# Reading an antibody interface with gamma-glutamylcyclotransferase, swap by swap

A phenylalanine on one of the target's strands sits amid this binding site, with a tryptophan, a tyrosine and several arginines around it. The target is a gamma-glutamylcyclotransferase from a Chloroflexia bacterium, possibly just one domain, and the binder is an antibody Fv. Every structure and outcome here is a computer prediction, with no laboratory measurement behind it.

Target sequence: MTDDSNTYGFLFGADMEPGKIRRNPLTSESRFVSIGSISPTSVTEVGLLLPEVDEIWGLVVTLPRADSTLNYPRTSVTLRSGTVVQAALLTDTASFGTVEDIVAEAYYWELPRAWREALEGKADT

Starting antibody: VH: EVQLVESGGGLVQPGGSLRLSCAASEFTIDDYHMSWVRQAPGKGLEWVSVIKDDDSIYYADSVKGRFTISRDSSKNTLYLQMNSLRAEDTAVYYCARGFAGPPFWYWGQGTLVTVSS VL: DIQMTQPPSPLFASVGDRVTITCRASQSIKYNLAWYQQKPGKAPKLLIYKAFMMLSGVPSRFSGSGSETEFTLTISSLQPDDFATYYCQQLKSTPRTFGQGTKVEIK

Computed backbone of the complex, before any changes:
Amino acid sequence: MTDDSNTYGFLFGADMEPGKIRRNPLTSESRFVSIGSISPTSVTEVGLLLPEVDEIWGLVVTLPRADSTLNYPRTSVTLRSGTVVQAALLTDTASFGTVEDIVAEAYYWELPRAWREALEGKADT
Amino acid sequence: EVQLVESGGGLVQPGGSLRLSCAASEFTIDDYHMSWVRQAPGKGLEWVSVIKDDDSIYYADSVKGRFTISRDSSKNTLYLQMNSLRAEDTAVYYCARGFAGPPFWYWGQGTLVTVSS
Amino acid sequence: DIQMTQPPSPLFASVGDRVTITCRASQSIKYNLAWYQQKPGKAPKLLIYKAFMMLSGVPSRFSGSGSETEFTLTISSLQPDDFATYYCQQLKSTPRTFGQGTKVEIK
């Protein structure tokens, strides 16, 4: 019996923008856990946008209103520590944002250098 | 878990020099922004210096030209070379890092530097 | 450089009080603010990232708000464990300056 009273959520791309987090009722009361990564296969459209990355970095949060995530897919997220958790994938792939938006948020949240460099390489092509 | 252990503090006369070390474990310091923060006895926190994951280096104005931040990747150790020390440099010196950059999740225990005649 | 200003220390309060600590930036930093708690003889502990995001494990009585130049850390019902010094830090640009701290003391 996992005593996980919190539901994890994963945010990446343009959905990491602070104003957007604050305005979304799903995430406005979220708590920051860590930065973390997911497999590119967890988000097919991001894989098409960034085909040569080994991992996609974003924010890992706990969500106090877990039942509102029922319509979101789950994915394995590796925390910065190496711990693996299951999280609701909160990014809307239809409005994920441009490569420029992803780069801007990666710098703003100071995601790992290797990830930032992979994104910048993609933006140059 | 992640540990940061500072060493090299002590008593030194004004105008003297001291080198602080911060040994890191459970992560590679080259992948993170590594910072020094100090706190004079009974006073607030003062950011001192950062060496970023792209090797760019920044200093607080109060220490520019006197302090040098560096790291040794083979020893996974951050350094602060402090020259031309003044009484106002008396403080506990912490090394600190975040998940990749600020803010600071992880702090060492601190090492005391006392600059006194 | 961005200057961070906190109210004068100490701030006296009793257990159960609602405590509000403010932090003002000399220019807009959007949400680029962190709050730390520090107890005597200990390293600071991060409470809040990006002005409003509480870290997991921080008691629910803590909250952060504000943006641009005006920020607030609130403790809704002060507990004995909350008597400490609280620092804000701007995260927008280097040097990542701290406020001077606000010490919360027993009234």

Numbering runs sequentially along each chain, without an antibody numbering scheme. Each candidate is made from the incumbent, the best design so far, and compared with it.

## Heavy-chain F to D at position 99; light-chain N to D at 32 and S to V at 56

Heavy-chain F99, in CDR-H3, lies against target F32, S34, I35 and R80. Light-chain N32 touches target Y108, while S56 meets target V33 and pairs backbones with F32. How do these swaps fare?

The modelled interface improves, and all three are kept. Heavy-chain D99 forms a salt bridge with target R80, light-chain D32 hydrogen-bonds to Y108, and V56 keeps the backbone pairing. The new polar bonds may outweigh the lost packing, though no swap is isolated.

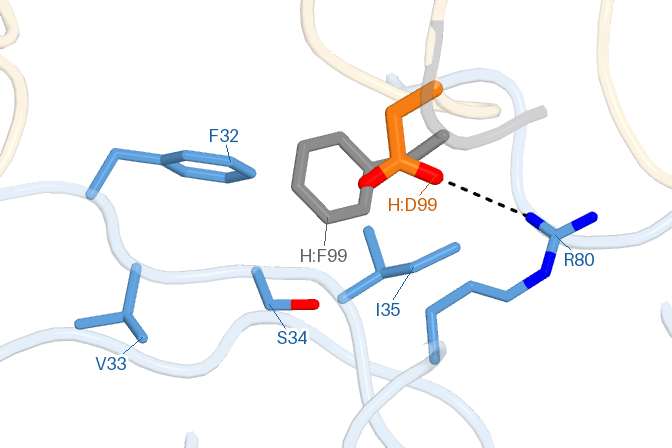
Heavy-chain F to D at position 99 near target F32, I35 and R80, with the old side chain gray, the new one orange and target residues blue. Dashes in these pictures mark polar contacts in a single prediction; the text follows the consensus of the predictions, so the two can differ.

## Light-chain L to W at position 55

L55, in CDR-L2, bonds to target R31 through its own backbone. What does a large ring change?

Predicted binding is about the same, so L55 stays. W55 keeps the bond and reaches target F32, but light-chain M53 loses target W109, perhaps cancelling the gain.

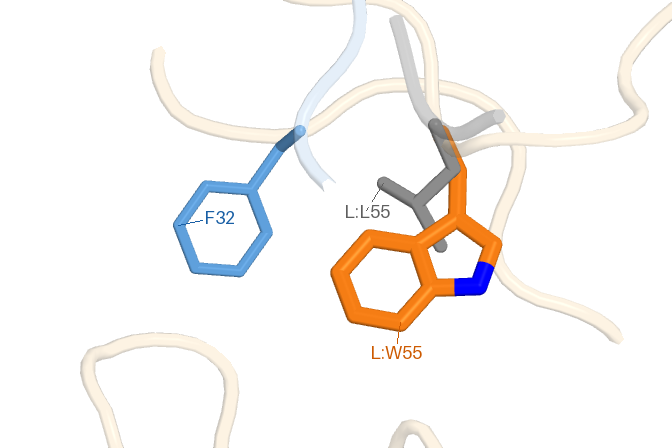
Light-chain L to W at position 55, beside target F32.

## Light-chain V to I at position 56

V56 pairs its backbone with target F32. Does an extra carbon matter?

The model sees no real difference, and V56 remains. I56 adds contact with target V33, but the unchanged backbone bond probably matters more.

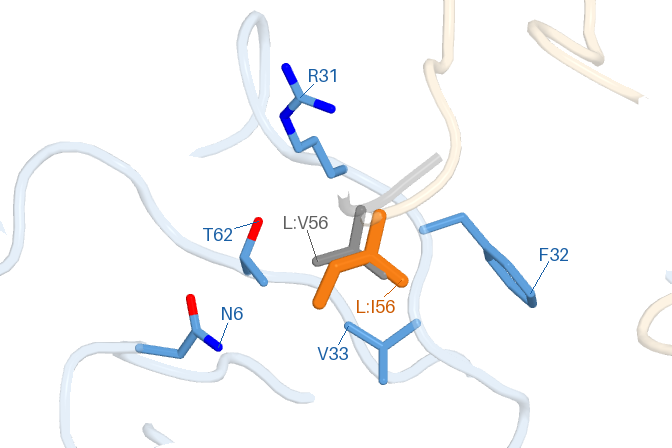
Light-chain V to I at position 56, near target F32 and V33.

## Heavy-chain D to Y at position 53

D53, in CDR-H2, only grazes target R113 and R116. What happens with tyrosine?

This candidate is expected to be a weaker binder and is dropped. Y53 hydrogen-bonds to both arginines, yet light-chain D32 loses its bond to target Y108. Removing a negative charge beside two positive ones may cost more than the new contacts repay.

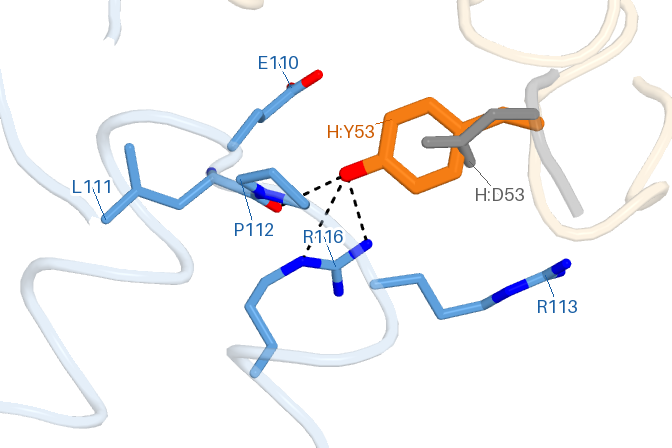
Heavy-chain D to Y at position 53, near target R113 and R116.

## Heavy-chain Y to W at position 32 and H to K at 33

In CDR-H1, Y32 rests on target R80 and H33 hydrogen-bonds to target E110. What follows from a wider ring and a positive charge?

The modelled interface holds level, and neither swap is kept. W32 still rests on R80, and K33 makes a salt bridge with E110. Each seems to do much the same job as its predecessor.

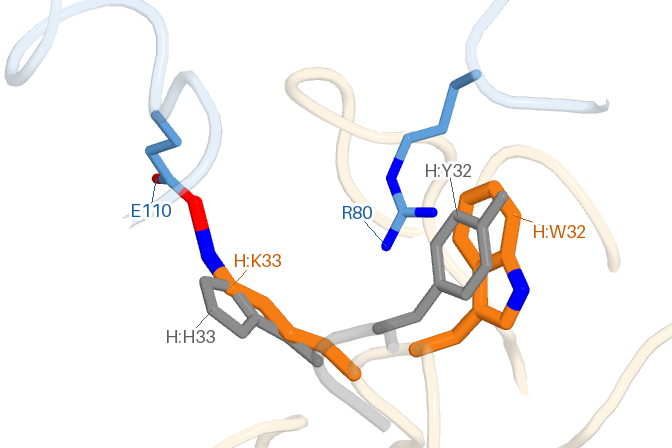
Heavy-chain Y to W at position 32 and H to K at 33, with target R80 and E110.

## Heavy-chain W to F at position 105; light-chain M to L at 54

Heavy-chain W105 touches target F32 and V33. Light-chain M54 leans on target R31 and pairs backbones with F32. How does the model respond?

It predicts tighter binding, and this candidate becomes the incumbent. Heavy-chain F105 has no consistent target contact, while light-chain L54 repeats methionine's contacts. Nothing in that explains the gain or shows which swap supplies it.

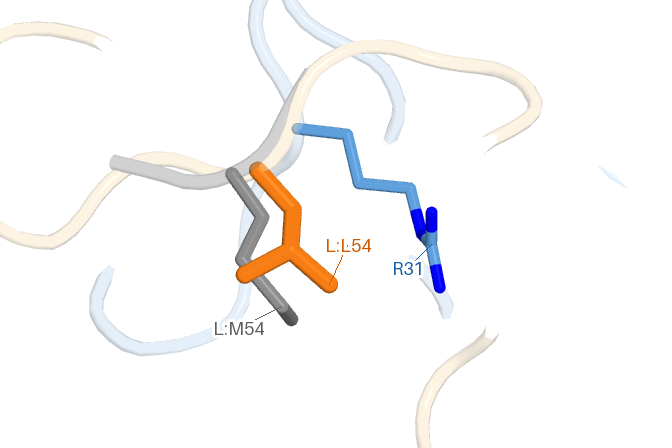
Light-chain M to L at position 54, beside target R31.

## Heavy-chain Y to W at position 32; light-chain Y to W at 49

Heavy-chain Y32 rests on target R80, and light-chain Y49, a framework residue, lies against target F32 and W109. What do two tryptophans do?

The pair is computed to be unfavorable and is discarded. Both keep their partners, but light-chain K50 loses its bond to target Y108's backbone. Heavy-chain W32 was tolerated in an earlier pairing, so crowding at light-chain 49 is the likelier cause.

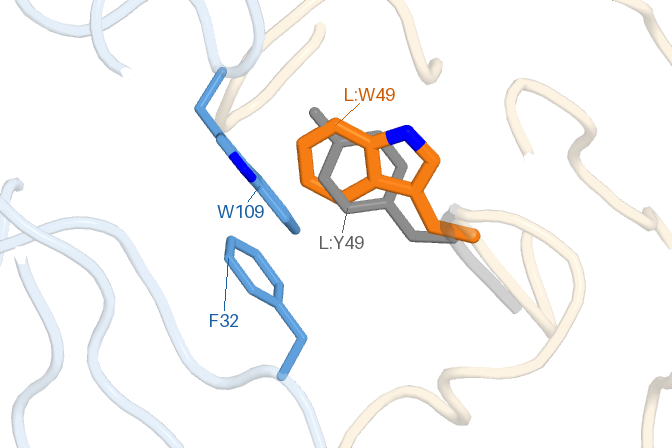
Light-chain Y to W at position 49, with target F32 and W109.

## Heavy-chain D to Q at position 99; light-chain V to W at 56

In the incumbent, heavy-chain D99 only brushes target S34 and R80, and light-chain V56 pairs backbones with target F32. What comes of a neutral amide and a bulky ring?

Binding is predicted to be far weaker, so the incumbent stands. Heavy-chain Q99 bonds to target S34 and light-chain W56 reaches target D3 and T62, while heavy-chain H33 loses target E110. Either the missing charge or the added bulk could be responsible.

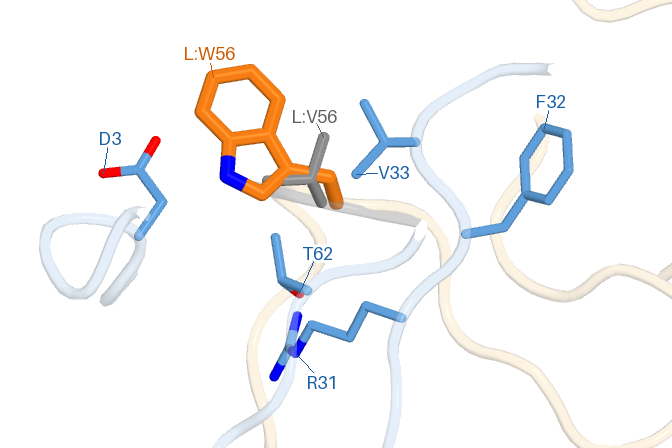
Light-chain V to W at position 56, near target D3, F32 and T62.

## Heavy-chain F to W at position 105; light-chain F to R at 52

Heavy-chain F105 has no regular partner, whereas light-chain F52 nestles against target P18, I21 and R22 on a helix. Where do these swaps lead?

The modelled interface deteriorates sharply, and both are dropped. Heavy-chain W105 regains target F32 and V33, but light-chain R52 gives up P18 and I21 and puts its positive charge beside R22. Repulsion and lost hydrophobic contact plausibly contribute, and heavy-chain links to target E110 and R116 also disappear.

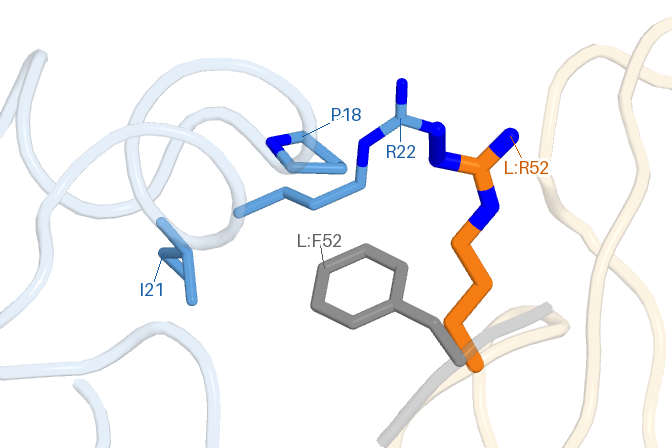
Light-chain F to R at position 52, near target P18, I21 and R22.

## Heavy-chain F to L at position 105; light-chain L to W at 54

Heavy-chain F105 still lacks a settled contact, and light-chain L54 touches target R31 while pairing backbones with F32. What if one shrinks and the other grows?

By the model, this candidate is much less likely to bind, and it is set aside. Heavy-chain L105 finds no steady partner, light-chain W54 extends to target E29, and heavy-chain D53 loses a salt bridge with target R116. A large ring beside the paired backbones may shift the antibody, though L105 could share the blame.

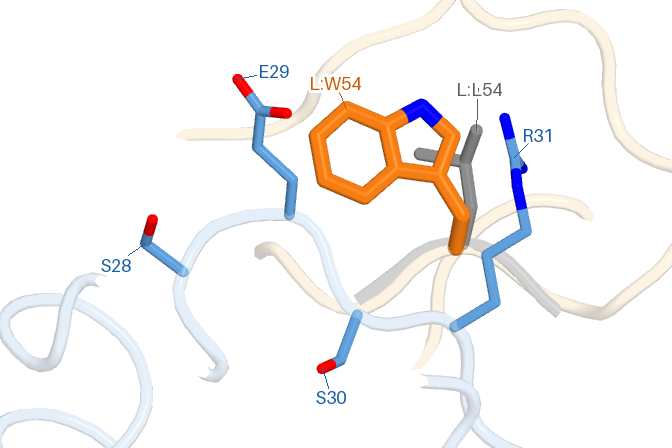
Light-chain L to W at position 54, near target E29 and R31.

## Heavy-chain H to Y at position 33; light-chain M to F at 53 and V to S at 56

Heavy-chain H33 bonds to target E110. Light-chain M53 touches target F32 and W109, and V56 pairs backbones with F32. How does this combination compare?

A weaker binder is expected, so nothing carries forward. Light-chain F53 spreads onto target S30, R31 and V61, and S56 keeps the pairing. Heavy-chain Y33 abandons E110 and only skims R116, a loss the broader packing may not offset.

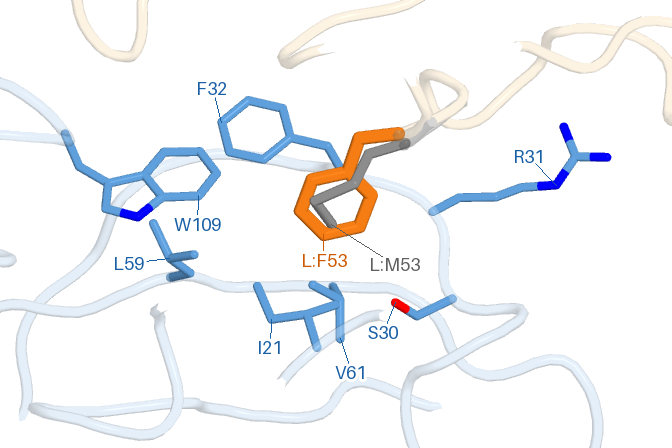
Light-chain M to F at position 53, near target S30, R31, F32, V61 and W109.

## Heavy-chain P to G at position 102; light-chain V to S at 56

Heavy-chain P102, in CDR-H3, presses on target F32, with which light-chain V56 pairs backbones. What do smaller residues bring?

The change is computed to be favorable, and both swaps enter the incumbent. Light-chain S56 keeps the pairing, and heavy-chain G102 lightly touches target E110. Heavy-chain D99 regains its salt bridge with R80, and F105 meets target F32. Glycine's flexibility may let the loop settle, although its effect is not isolated.

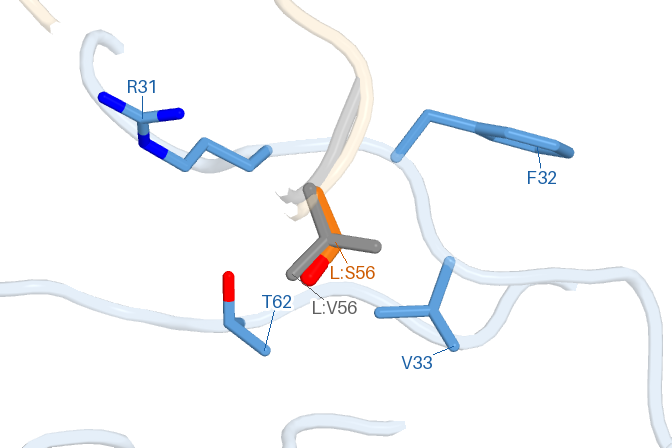
Light-chain V to S at position 56, near target F32 and V33.

## Light-chain Y to R at position 31 and F to L at 52

Y31, in CDR-L1, covers target P18, G19 and R22, and F52 covers P18, I21 and R22. What happens when both rings go?

The candidate is predicted to bind far more weakly and is dropped. Light-chain R31 gains a salt bridge with target E17 but leaves its former partners, and L52 loses I21. Light-chain D32 and K50 also lose hydrogen bonds to target Y108, though K50 gains one to its backbone. This helix seems to suit broad aromatic faces.

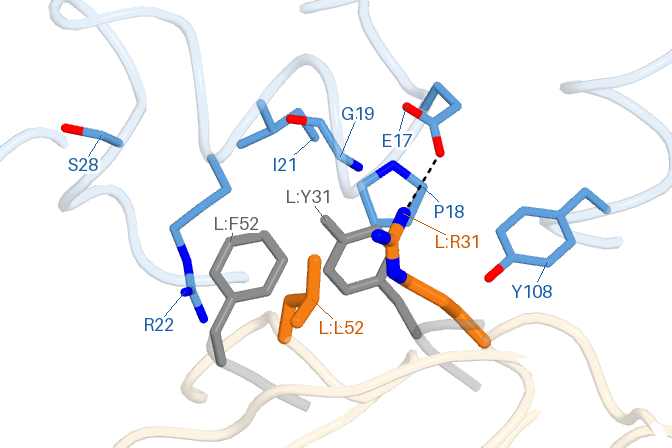
Light-chain Y to R at position 31 and F to L at 52, near target E17, P18, I21 and R22.

## Heavy-chain A to M at position 100 and G to Q at 101; light-chain L to Y at 54

Heavy-chain A100 touches target F32, and G101 pairs backbones with target W109. Light-chain L54 lies on target R31 and bonds to F32's backbone. How do three larger side chains fare?

They are computed to be strongly unfavorable, and none is kept. Heavy-chain M100 shifts to target I35, Q101 loses the backbone bond, and light-chain Y54 keeps leucine's contacts. CDR-H3 probably has little room here, though a ring at light-chain 54 is again a suspect.

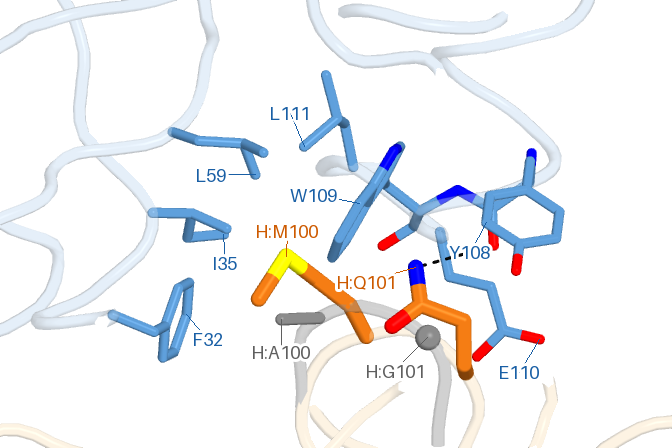
Heavy-chain A to M at position 100 and G to Q at 101, near target F32, I35 and W109.

## Light-chain Y to T at position 49

Y49 lies against target F32 and W109. What does a short side chain do in its place?

Predicted binding tightens, and T49 joins the incumbent. It touches only F32, but heavy-chain A100 now reaches target W109, G102 bonds to E110, and Y32 bonds to R80. Removing the ring probably lets CDR-H3 sit closer, which also fits the earlier setback with tryptophan here.

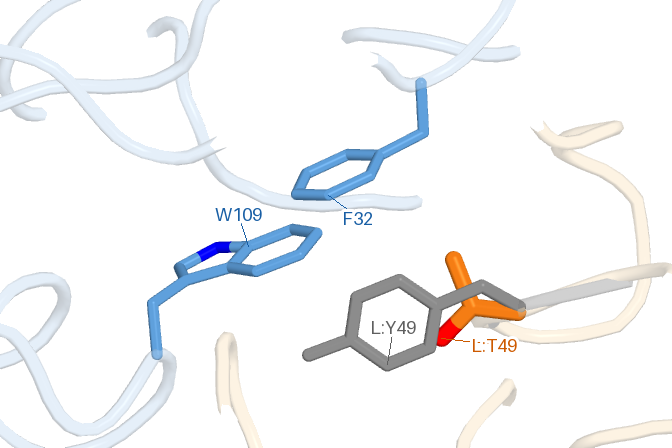
Light-chain Y to T at position 49, with target F32 and W109.

## Heavy-chain D to Y at position 99 and F to W at 105; light-chain K to R at 50

Heavy-chain D99 forms a salt bridge with target R80, and F105 touches target F32. Light-chain K50 contacts target P18, Y108 and W109, hydrogen-bonding to Y108. What is the combined effect?

The modelled interface deteriorates, so the incumbent stays. Heavy-chain Y99 turns toward target Y107, E110 and R116, W105 spreads onto Y108 and W109, and light-chain R50 forms a salt bridge with target E105. Heavy-chain D31 and Y32 also lose contacts with R80, suggesting a shifted fit that the new contacts do not repay.

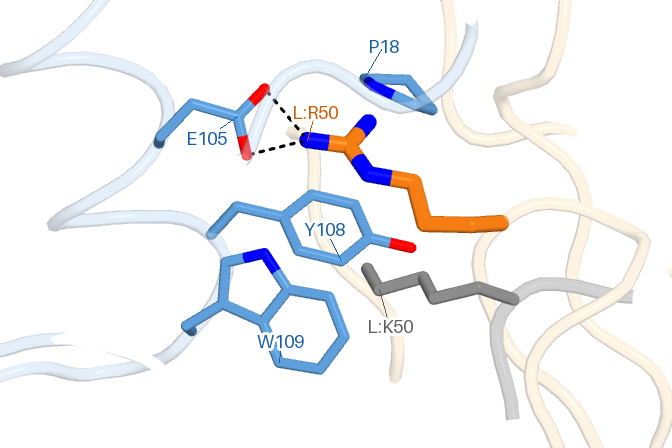
Light-chain K to R at position 50, near target P18, E105, Y108 and W109.

## Light-chain L to A at position 54

L54 leans on target R31 and pairs backbones with F32. How much does its side chain matter?

Expected binding hardly changes, and L54 is retained. A54 loses R31, and light-chain K50 loses target P18, but the backbone bond survives and is probably this position's main contribution.

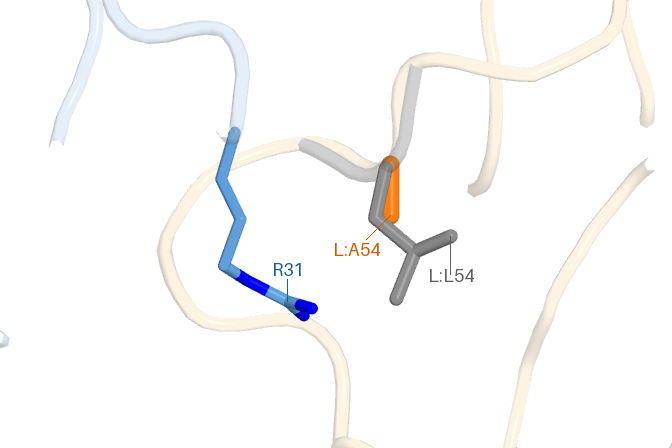
Light-chain L to A at position 54, beside target R31.

## What this target wants from a binder

The best design overall is the candidate that introduced light-chain T49. It carries heavy-chain D99, G102 and F105 with light-chain D32, T49 and L54, while light-chain position 56 is back to serine. Its interface is modelled with confidence, and it is predicted to bind far more tightly than the starting antibody.

Final antibody: VH: EVQLVESGGGLVQPGGSLRLSCAASEFTIDDYHMSWVRQAPGKGLEWVSVIKDDDSIYYADSVKGRFTISRDSSKNTLYLQMNSLRAEDTAVYYCARGDAGGPFFYWGQGTLVTVSS VL: DIQMTQPPSPLFASVGDRVTITCRASQSIKYDLAWYQQKPGKAPKLLITKAFMLLSGVPSRFSGSGSETEFTLTISSLQPDDFATYYCQQLKSTPRTFGQGTKVEIK

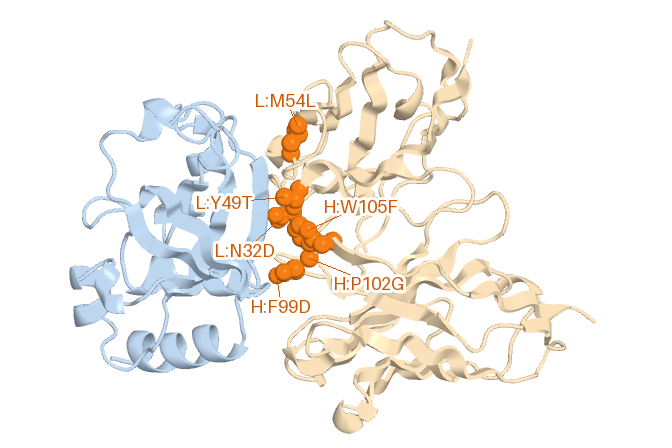
The whole final complex, with the target pale blue, the binder pale orange and side chains that differ from the start as orange spheres.

The predictions favor backbone bonds from light-chain 54 to 56 along target R31 and F32, with small or medium side chains at 54 and 56. Around target F32 and W109, they favor a short residue at light-chain 49 and compact ones at heavy-chain 100 to 102. Aromatic rings at light-chain 31 and 52 suit the helix bearing target P18, I21 and R22.

The favored polar partners are aspartates at heavy-chain 99 and 53 for target R80 and R116, a hydrogen-bond donor at heavy-chain 33 for target E110, and light-chain D32 and K50 for target Y108. Light-chain R96 also pairs with E110, though it was never varied.

The predictions discourage removing those heavy-chain aspartates, placing positive charge beside target R22, and adding bulk at light-chain 49 or 54, or within CDR-H3. Much of this rests on combined swaps, so individual causes remain uncertain. Across the candidates, extra contacts at a swapped residue often come with losses elsewhere, so it is the whole modelled interface that needs judging.